The target is the beta-galactosidase C-terminal domain-containing protein of Streptomyces poonensis.

Target sequence: MHEVPRGVEVTESHTESDSFLFFLNHLDEPVTLELRRAGTDALSGRTLAGGDMVRLDAAGVLMLRSRPTTERH

Starting nanobody, numbered sequentially along the chain: QVQLVESGGGSVQPGGSLRLSCVVSGYTSSIQLIGWFRQVPGKGLEWVSGILPRTGNTYYADSVKGRFTISQDNAKNTVYLQMNSLKPEDTAMYYCAAATLGPSGGVRFAYWGKGTQVTVSS

Computed backbone of the complex, before any changes:
Amino acid sequence: MHEVPRGVEVTESHTESDSFLFFLNHLDEPVTLELRRAGTDALSGRTLAGGDMVRLDAAGVLMLRSRPTTERH
Amino acid sequence: QVQLVESGGGSVQPGGSLRLSCVVSGYTSSIQLIGWFRQVPGKGLEWVSGILPRTGNTYYADSVKGRFTISQDNAKNTVYLQMNSLKPEDTAMYYCAAATLGPSGGVRFAYWGKGTQVTVSS
Repeated sequence: MHEVPRGVEVTESHTESDSFLFFLNHLDEPVTLELRRAGTDALSGRTLAGGDMVRLDAAGVLMLRSRPTTERH
Repeated sequence: QVQLVESGGGSVQPGGSLRLSCVVSGYTSSIQLIGWFRQVPGKGLEWVSGILPRTGNTYYADSVKGRFTISQDNAKNTVYLQMNSLKPEDTAMYYCAAATLGPSGGVRFAYWGKGTQVTVSS
């Protein structure tokens, strides 16, 4: 369960090899959230770490791909 | 400018299928992500599925995974959502939306269609 600011939708999805999180800011103003896991931004290819602060513009989106926790290392 | 026009909605019995179409026009090369969303009147908007036009990579909410398939036909500038095994809880207004880079460099859903209604009832 990911704790997110009010107005941000979070949806989690899994494949056999990846976990995927979709964050959408439904507000008409920017919001900042703290990531709870590391991963790759599927849109930019950039690597992000757990604890990173991410800013979402109004209607902004982050699609975060990560390995399942059982494959961490 | 990007414009999106949905079609293909309608009424169907549980277990039935529908295919939604989203015809995209304008500066389509600027689009980073096309998504389908749905909304029940009086409820919040829910993300359903997305496709990255450049790579063809597809993504689904767990609630529709295995039942819905997003695809694209670049020659027709159209994104499809094939909806199989429909359930009453899939009843909603379905919107397609395009996400582009915003002024601050983040990706945001800036362009929305007007929606197409899907009704699943016995």

All structures and binding effects here are computed predictions, not measurements.

## Design 1

Q: Is the L33N variant predicted to bind the target worse than the starting design?

A: Yes, far worse. In the binder's CDR1, L33 rests against target V61 and M63. The variant cannot be placed reliably, perhaps because polar asparagine suits this hydrophobic patch poorly.

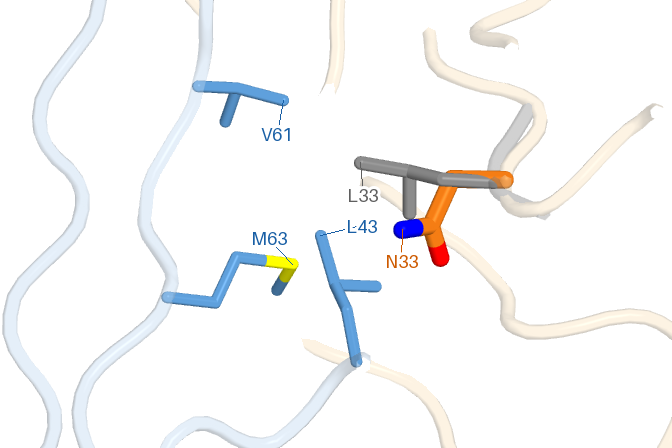
L33N overlaid on the earlier pose near target L43, V61 and M63, with the old side chain gray, the new orange and target residues blue. Here and below, any dashes link polar atoms that lie close in one sampled model; the text counts only contacts that most of the models share.

## Design 2

Q: Does combining A99T, S104T, R108L and F109I in CDR3 gain or lose predicted affinity?

A: It loses a great deal. Binder F109 lies against target F22, L24 and V61, and S104 hydrogen-bonds to target D57, while A99 and R108 only graze the surface. Losing the aromatic ring may matter, but no dependable pose emerges and no substitution is isolated.

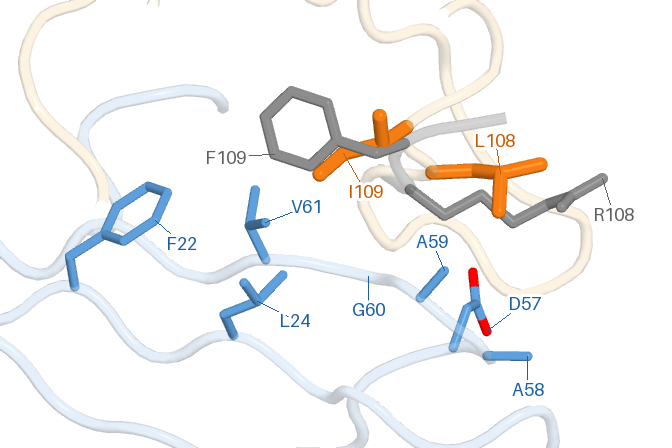
F109I and R108L near target F22, L24 and D57 to V61.

## Design 3

Q: How should L52S with S104A rank against the working design in predicted binding?

A: Below it. Serine shortens the CDR2 side chain that meets target L43, and alanine removes the hydroxyl available to target D57. Either could contribute, and the new pose is uncertain.

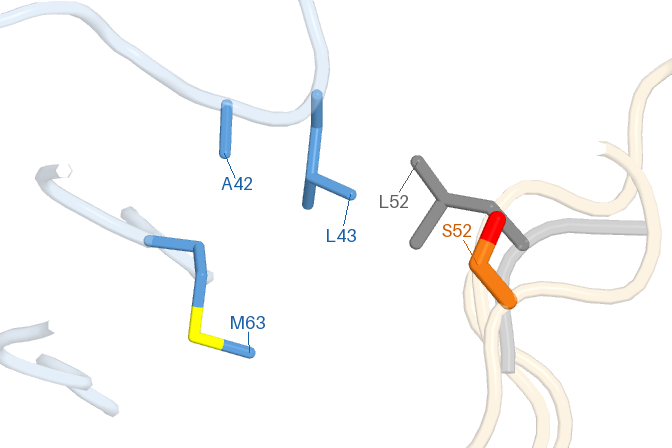
L52S near target A42, L43 and M63.

## Design 4

Q: With N57G, S104E, G106L and R108T, would the modelled binder hold on more firmly?

A: No, less firmly. Binder N57 in CDR2 only brushes target R65, while the other three positions sit by target D57. Adding glutamate and removing arginine could create repulsion there, though no trustworthy pose confirms it.

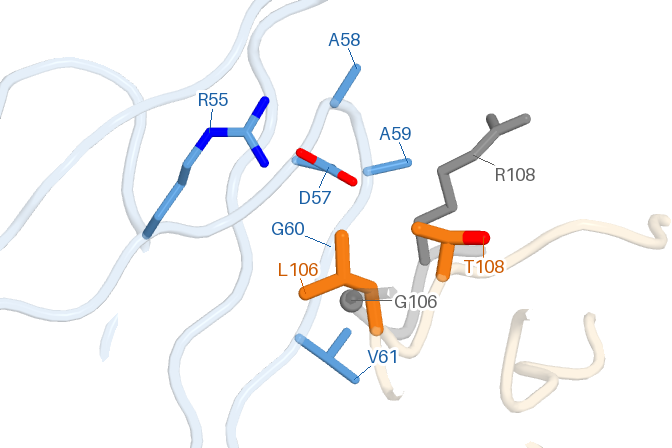
R108T and G106L near target R55 and D57 to V61.

## Design 5

Q: Is the combination of S104G, G106S, V107D and F109I a predicted upgrade?

A: No, a downgrade, with an unresolved pose. Binder V107 and F109 cover hydrophobic residues, and their backbones hydrogen-bond to target V61 and A59, respectively. Both side chains change along with two positions near target D57, so the cause is unclear.

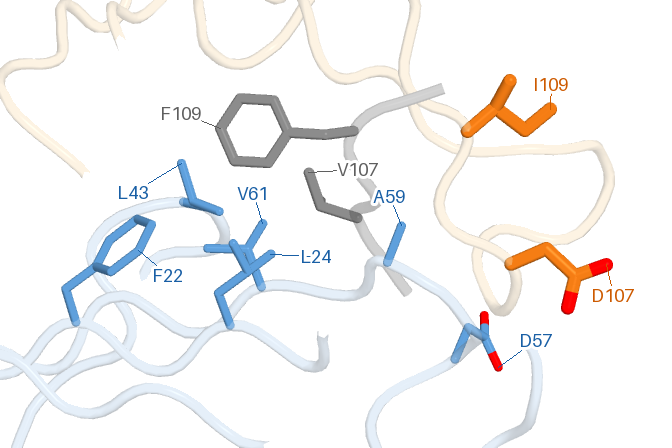
V107D and F109I overlaid on the earlier pose near target F22, L24, L43 and V61.

## Design 6

Q: Do L101P, S104D, V107F and R108Q improve the computed fit to the target?

A: No, predicted binding worsens sharply, and no convincing pose forms. Binder L101 has no lasting contact, but proline could reshape CDR3. The others put an acid by target D57, add bulk by target L43 and V61, and remove a positive charge.

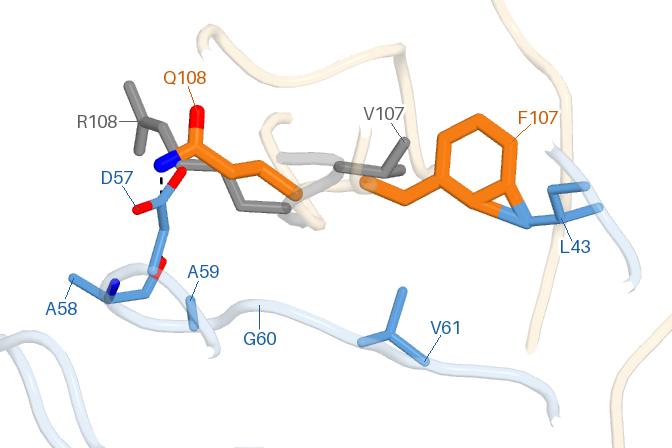
V107F and R108Q near target L43 and D57 to V61.

## Design 7

Q: Is the variant with Q32R, L52V, N57S and V107D expected to bind worse?

A: No, better, and it becomes the working design. In CDR1, R32 hydrogen-bonds to the backbone of target L43, which Q32 only grazed. Binder V52 still meets L43, while S57 makes no lasting contact. Binder D107 keeps the L43 contact and the backbone bond to target V61, despite sitting near the like charge of target D41. Arginine's new bond may help, but the four substitutions share the credit.

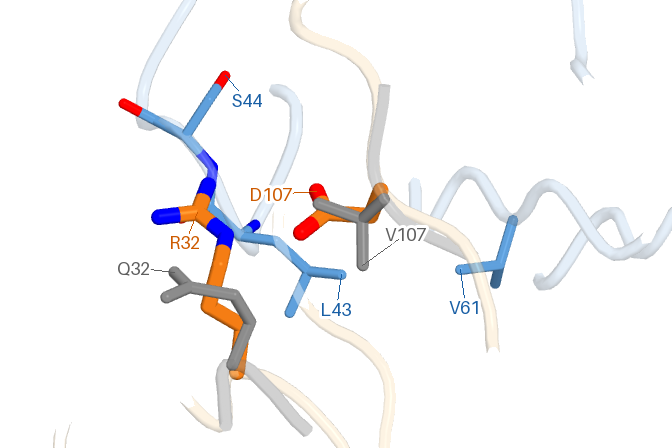
V107D and Q32R near target L43, S44 and V61.

## Design 8

Q: Does R108L alone gain or lose predicted affinity?

A: It loses heavily, leaving no reliable pose. Binder R108 merely skims target A58 to V61, so its contacts do not explain the drop. Its charge may complement nearby target D57, or it may support CDR3's shape.

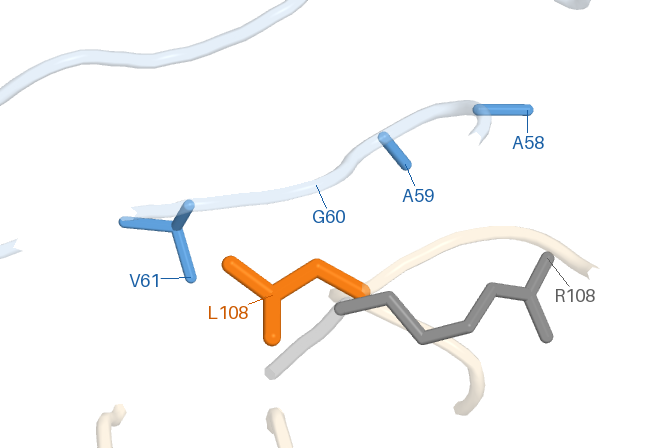
R108L overlaid on the earlier pose near target A58 to V61.

## Design 9

Q: Where should T55D rank against the working design in predicted binding?

A: Above it, so T55D is carried forward. Neither threonine nor aspartate at this CDR2 position touches the target consistently, so direct contacts leave the gain unexplained.

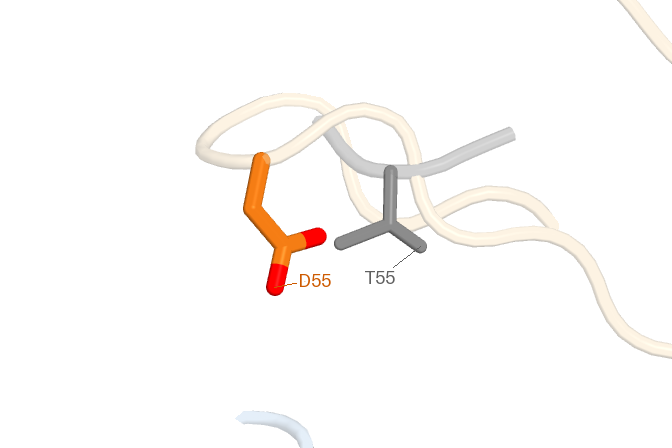
T55D, with no target residue close enough to be drawn.

## Design 10

Q: Would Y59S with R108W give a firmer predicted grip?

A: No, a much weaker one, without a settled pose. In the working design, CDR2's Y59 lies on target F20, M63 and R65 and hydrogen-bonds to R65, while binder R108 touches target D57. Serine probably cannot span that surface, and tryptophan lacks arginine's charge.

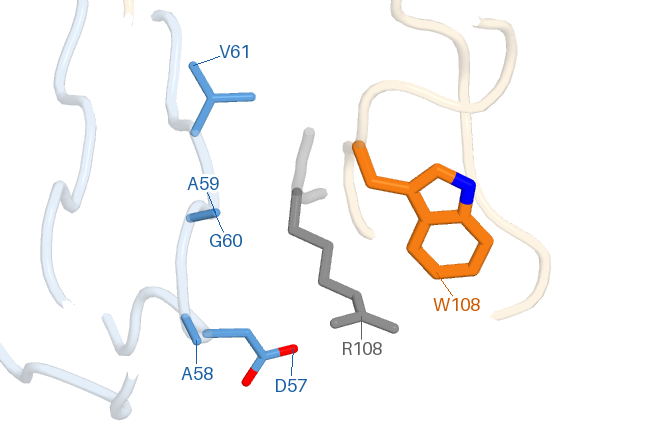
R108W near target D57 to V61.

## Design 11

Q: Is R32S with R108F an upgrade in the model?

A: No, a large downgrade. Serine may be too short to replace R32's bond to the backbone of target L43, and phenylalanine offers target D57 no charge. With placement uncertain, the two effects cannot be separated.

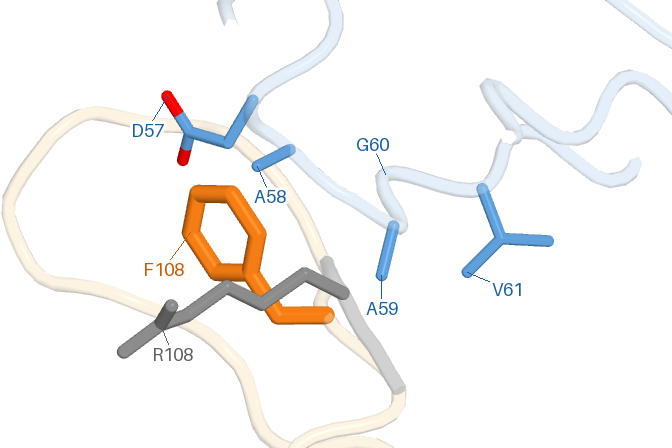
R108F overlaid on the earlier pose near target D57 to V61.

## Design 12

Q: Does L33W improve predicted complementarity?

A: No, computed binding is far worse, with no credible pose. Binder L33 now nestles against target L43 and V61, where tryptophan is probably too large. Together with L33N, this suggests that both size and hydrophobicity matter.

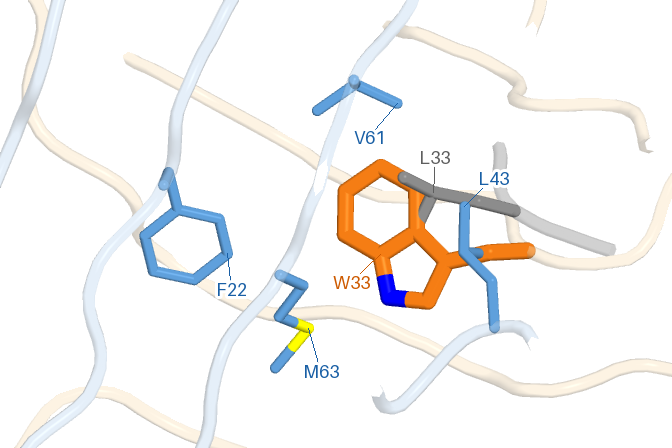
L33W near target F22, L43, V61 and M63.

## Design 13

Q: Is the variant with T58P and S104Q predicted to bind worse?

A: No, better, and both substitutions join the working design. CDR2 position 58 stays out of regular contact. Binder Q104 leans against target D57, giving up serine's hydrogen bonds to target R55 and D57. Elsewhere, binder R32 trades its backbone bond for packing on target L43 and S44, and framework K65 gains a salt bridge to target D18. That bridge may help, but neither substitution is tested alone.

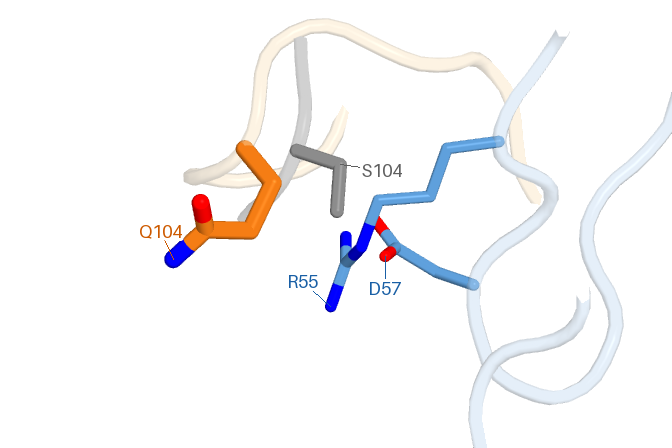
S104Q near target R55 and D57.

## Design 14

Q: Do L33R, R54A, D107S and F109L together gain or lose predicted affinity?

A: They lose a lot, and the pose is undetermined. Binder L33 and D107 touch target L43, and CDR2's R54 hydrogen-bonds to its backbone. All three change as F109 loses its ring beside target F22 and L24, so several contacts are probably disturbed at once.

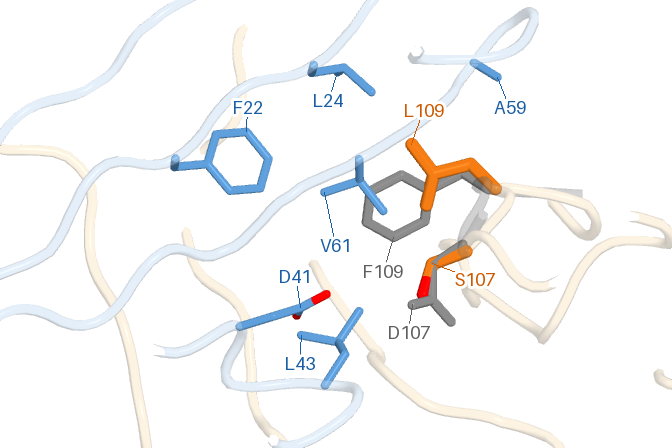
F109L and D107S overlaid on the earlier pose near target F22, L24, D41, L43 and V61.

## Design 15

Q: How should R32P, R54K, Y59V and D107E together rank against the working design?

A: Far below it in predicted binding, and the pose shifts. Binder P32 keeps target L43 but loses S44, and K54 drops the backbone bond to L43. Binder V59 meets target S13, F22 and M63 but loses the bond to R65, while E107 behaves like aspartate. Framework W47 loses target E9, F20 and M63. New contacts, including a salt bridge from binder D55 to target R65, apparently cannot compensate.

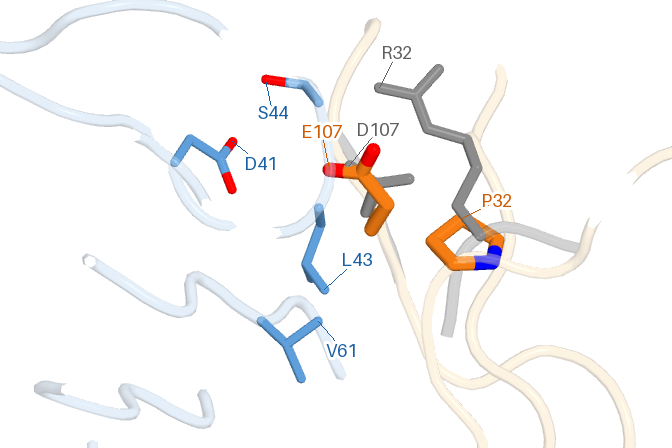
D107E and R32P near target D41, L43, S44 and V61.

## Design 16

Q: With A99S and R108F, would the modelled binder hold on more firmly?

A: No, far less firmly, with no clear pose. Both original side chains only skim the target around V61, so contacts explain little. The result fits the earlier losses whenever R108 is replaced, though A99S may contribute.

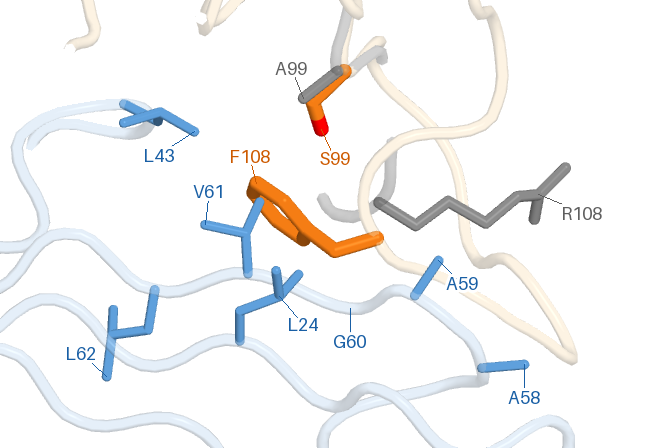
R108F and A99S overlaid on the earlier pose near target L43 and A58 to L62.

## Design 17

Q: Is the combination of R32F, Y59W, D107R and F109S a predicted upgrade?

A: No, a steep downgrade, and placement is unreliable. Arginine at 107 might seem to suit target D41. However, serine strips the ring from target F22 and L24, tryptophan removes tyrosine's hydroxyl near target R65, and R32 is lost, so any benefit would be hidden.

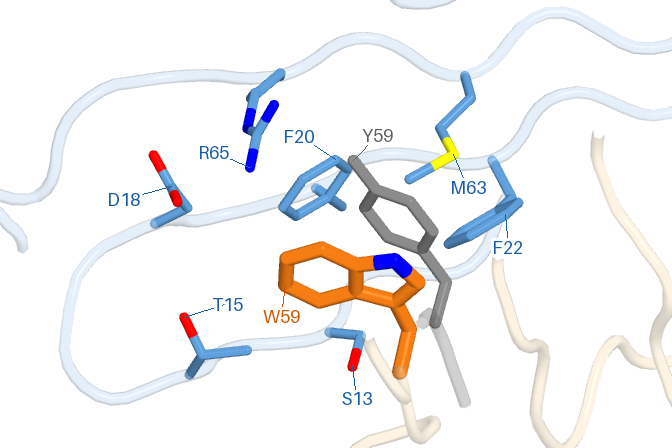
Y59W near target F20, F22, M63 and R65.

## Design 18

Q: Does R32Q improve the computed fit?

A: No, predicted binding falls sharply, leaving no dependable pose. Restoring glutamine isolates the value of R32 in the working design. Arginine's reach along target L43 and S44, or its charge, probably matters.

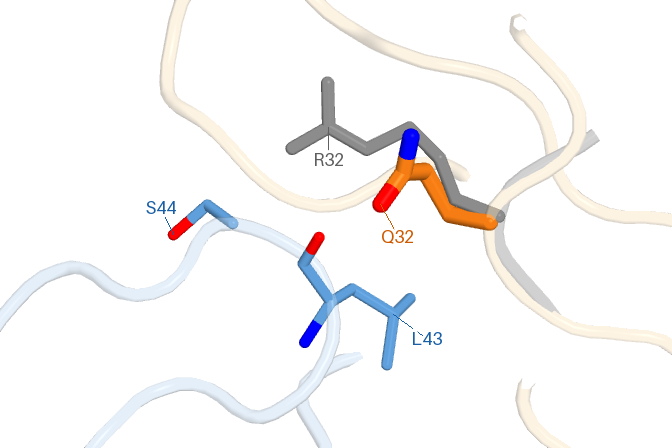
R32Q overlaid on the earlier pose near target L43 and S44.

## Design 19

Q: Is the D107F variant expected to bind worse?

A: Yes, far worse. Phenylalanine removes the like-charge pairing with target D41, keeps the backbone bond to target V61, and touches target L43 and S44. Yet binder R32 loses S44, W47 loses its bond to target E9, and K65 loses its salt bridge to target D18. Although binder L33 gains target M63, the ring may crowd R32 and unsettle the wider interface.

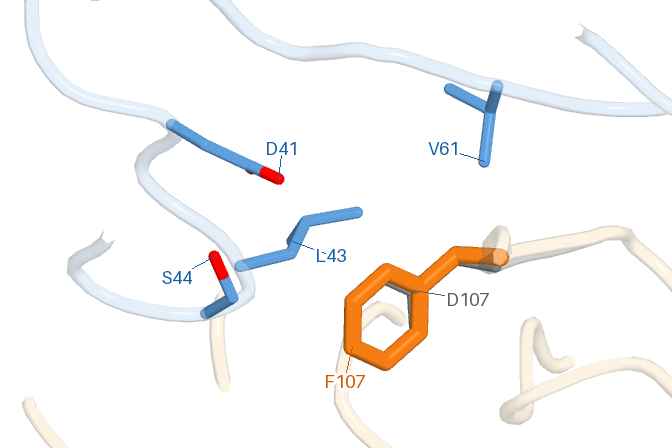
D107F near target D41, L43, S44 and V61.

## What the predictions favor

The best overall is design 13, carrying Q32R, L52V, T55D, N57S, T58P, S104Q and V107D. It is predicted to bind far better than the start, with moderate confidence in its interface.

Final sequence: QVQLVESGGGSVQPGGSLRLSCVVSGYTSSIRLIGWFRQVPGKGLEWVSGIVPRDGSPYYADSVKGRFTISQDNAKNTVYLQMNSLKPEDTAMYYCAAATLGPQGGDRFAYWGKGTQVTVSS

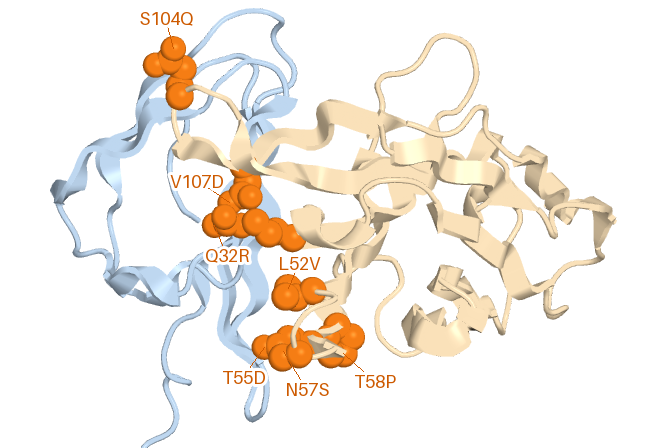
The final complex, with the target pale blue, the binder pale orange and side chains that differ from the start as orange spheres.

The predictions favor aromatic cover for the target's hydrophobic strands: binder F109 on F22, L24 and V61, W47 on F20, F22 and M63, Y59 on F20 and M63, and F37 on L24. None of these is tested alone. Around target L43, they favor arginine at binder 32 and a medium-sized hydrophobic side chain at 33, with binder R54 bonding to the target's backbone.

Backbone hydrogen bonds from binder 107 and 109 to target V61 and A59 hold CDR3 in the model. Binder K65 pairs with target S13 and D18, and Y59 with target R65. Arginine at binder 108 and aspartate at 55 are favored despite little direct contact, and glutamine is accommodated at 104.

The predictions argue against replacing R32 or R108, putting polar or bulky side chains at 33, and shrinking Y59 or F109. At 107, aspartate is preferred to a large ring, even with target D41 nearby.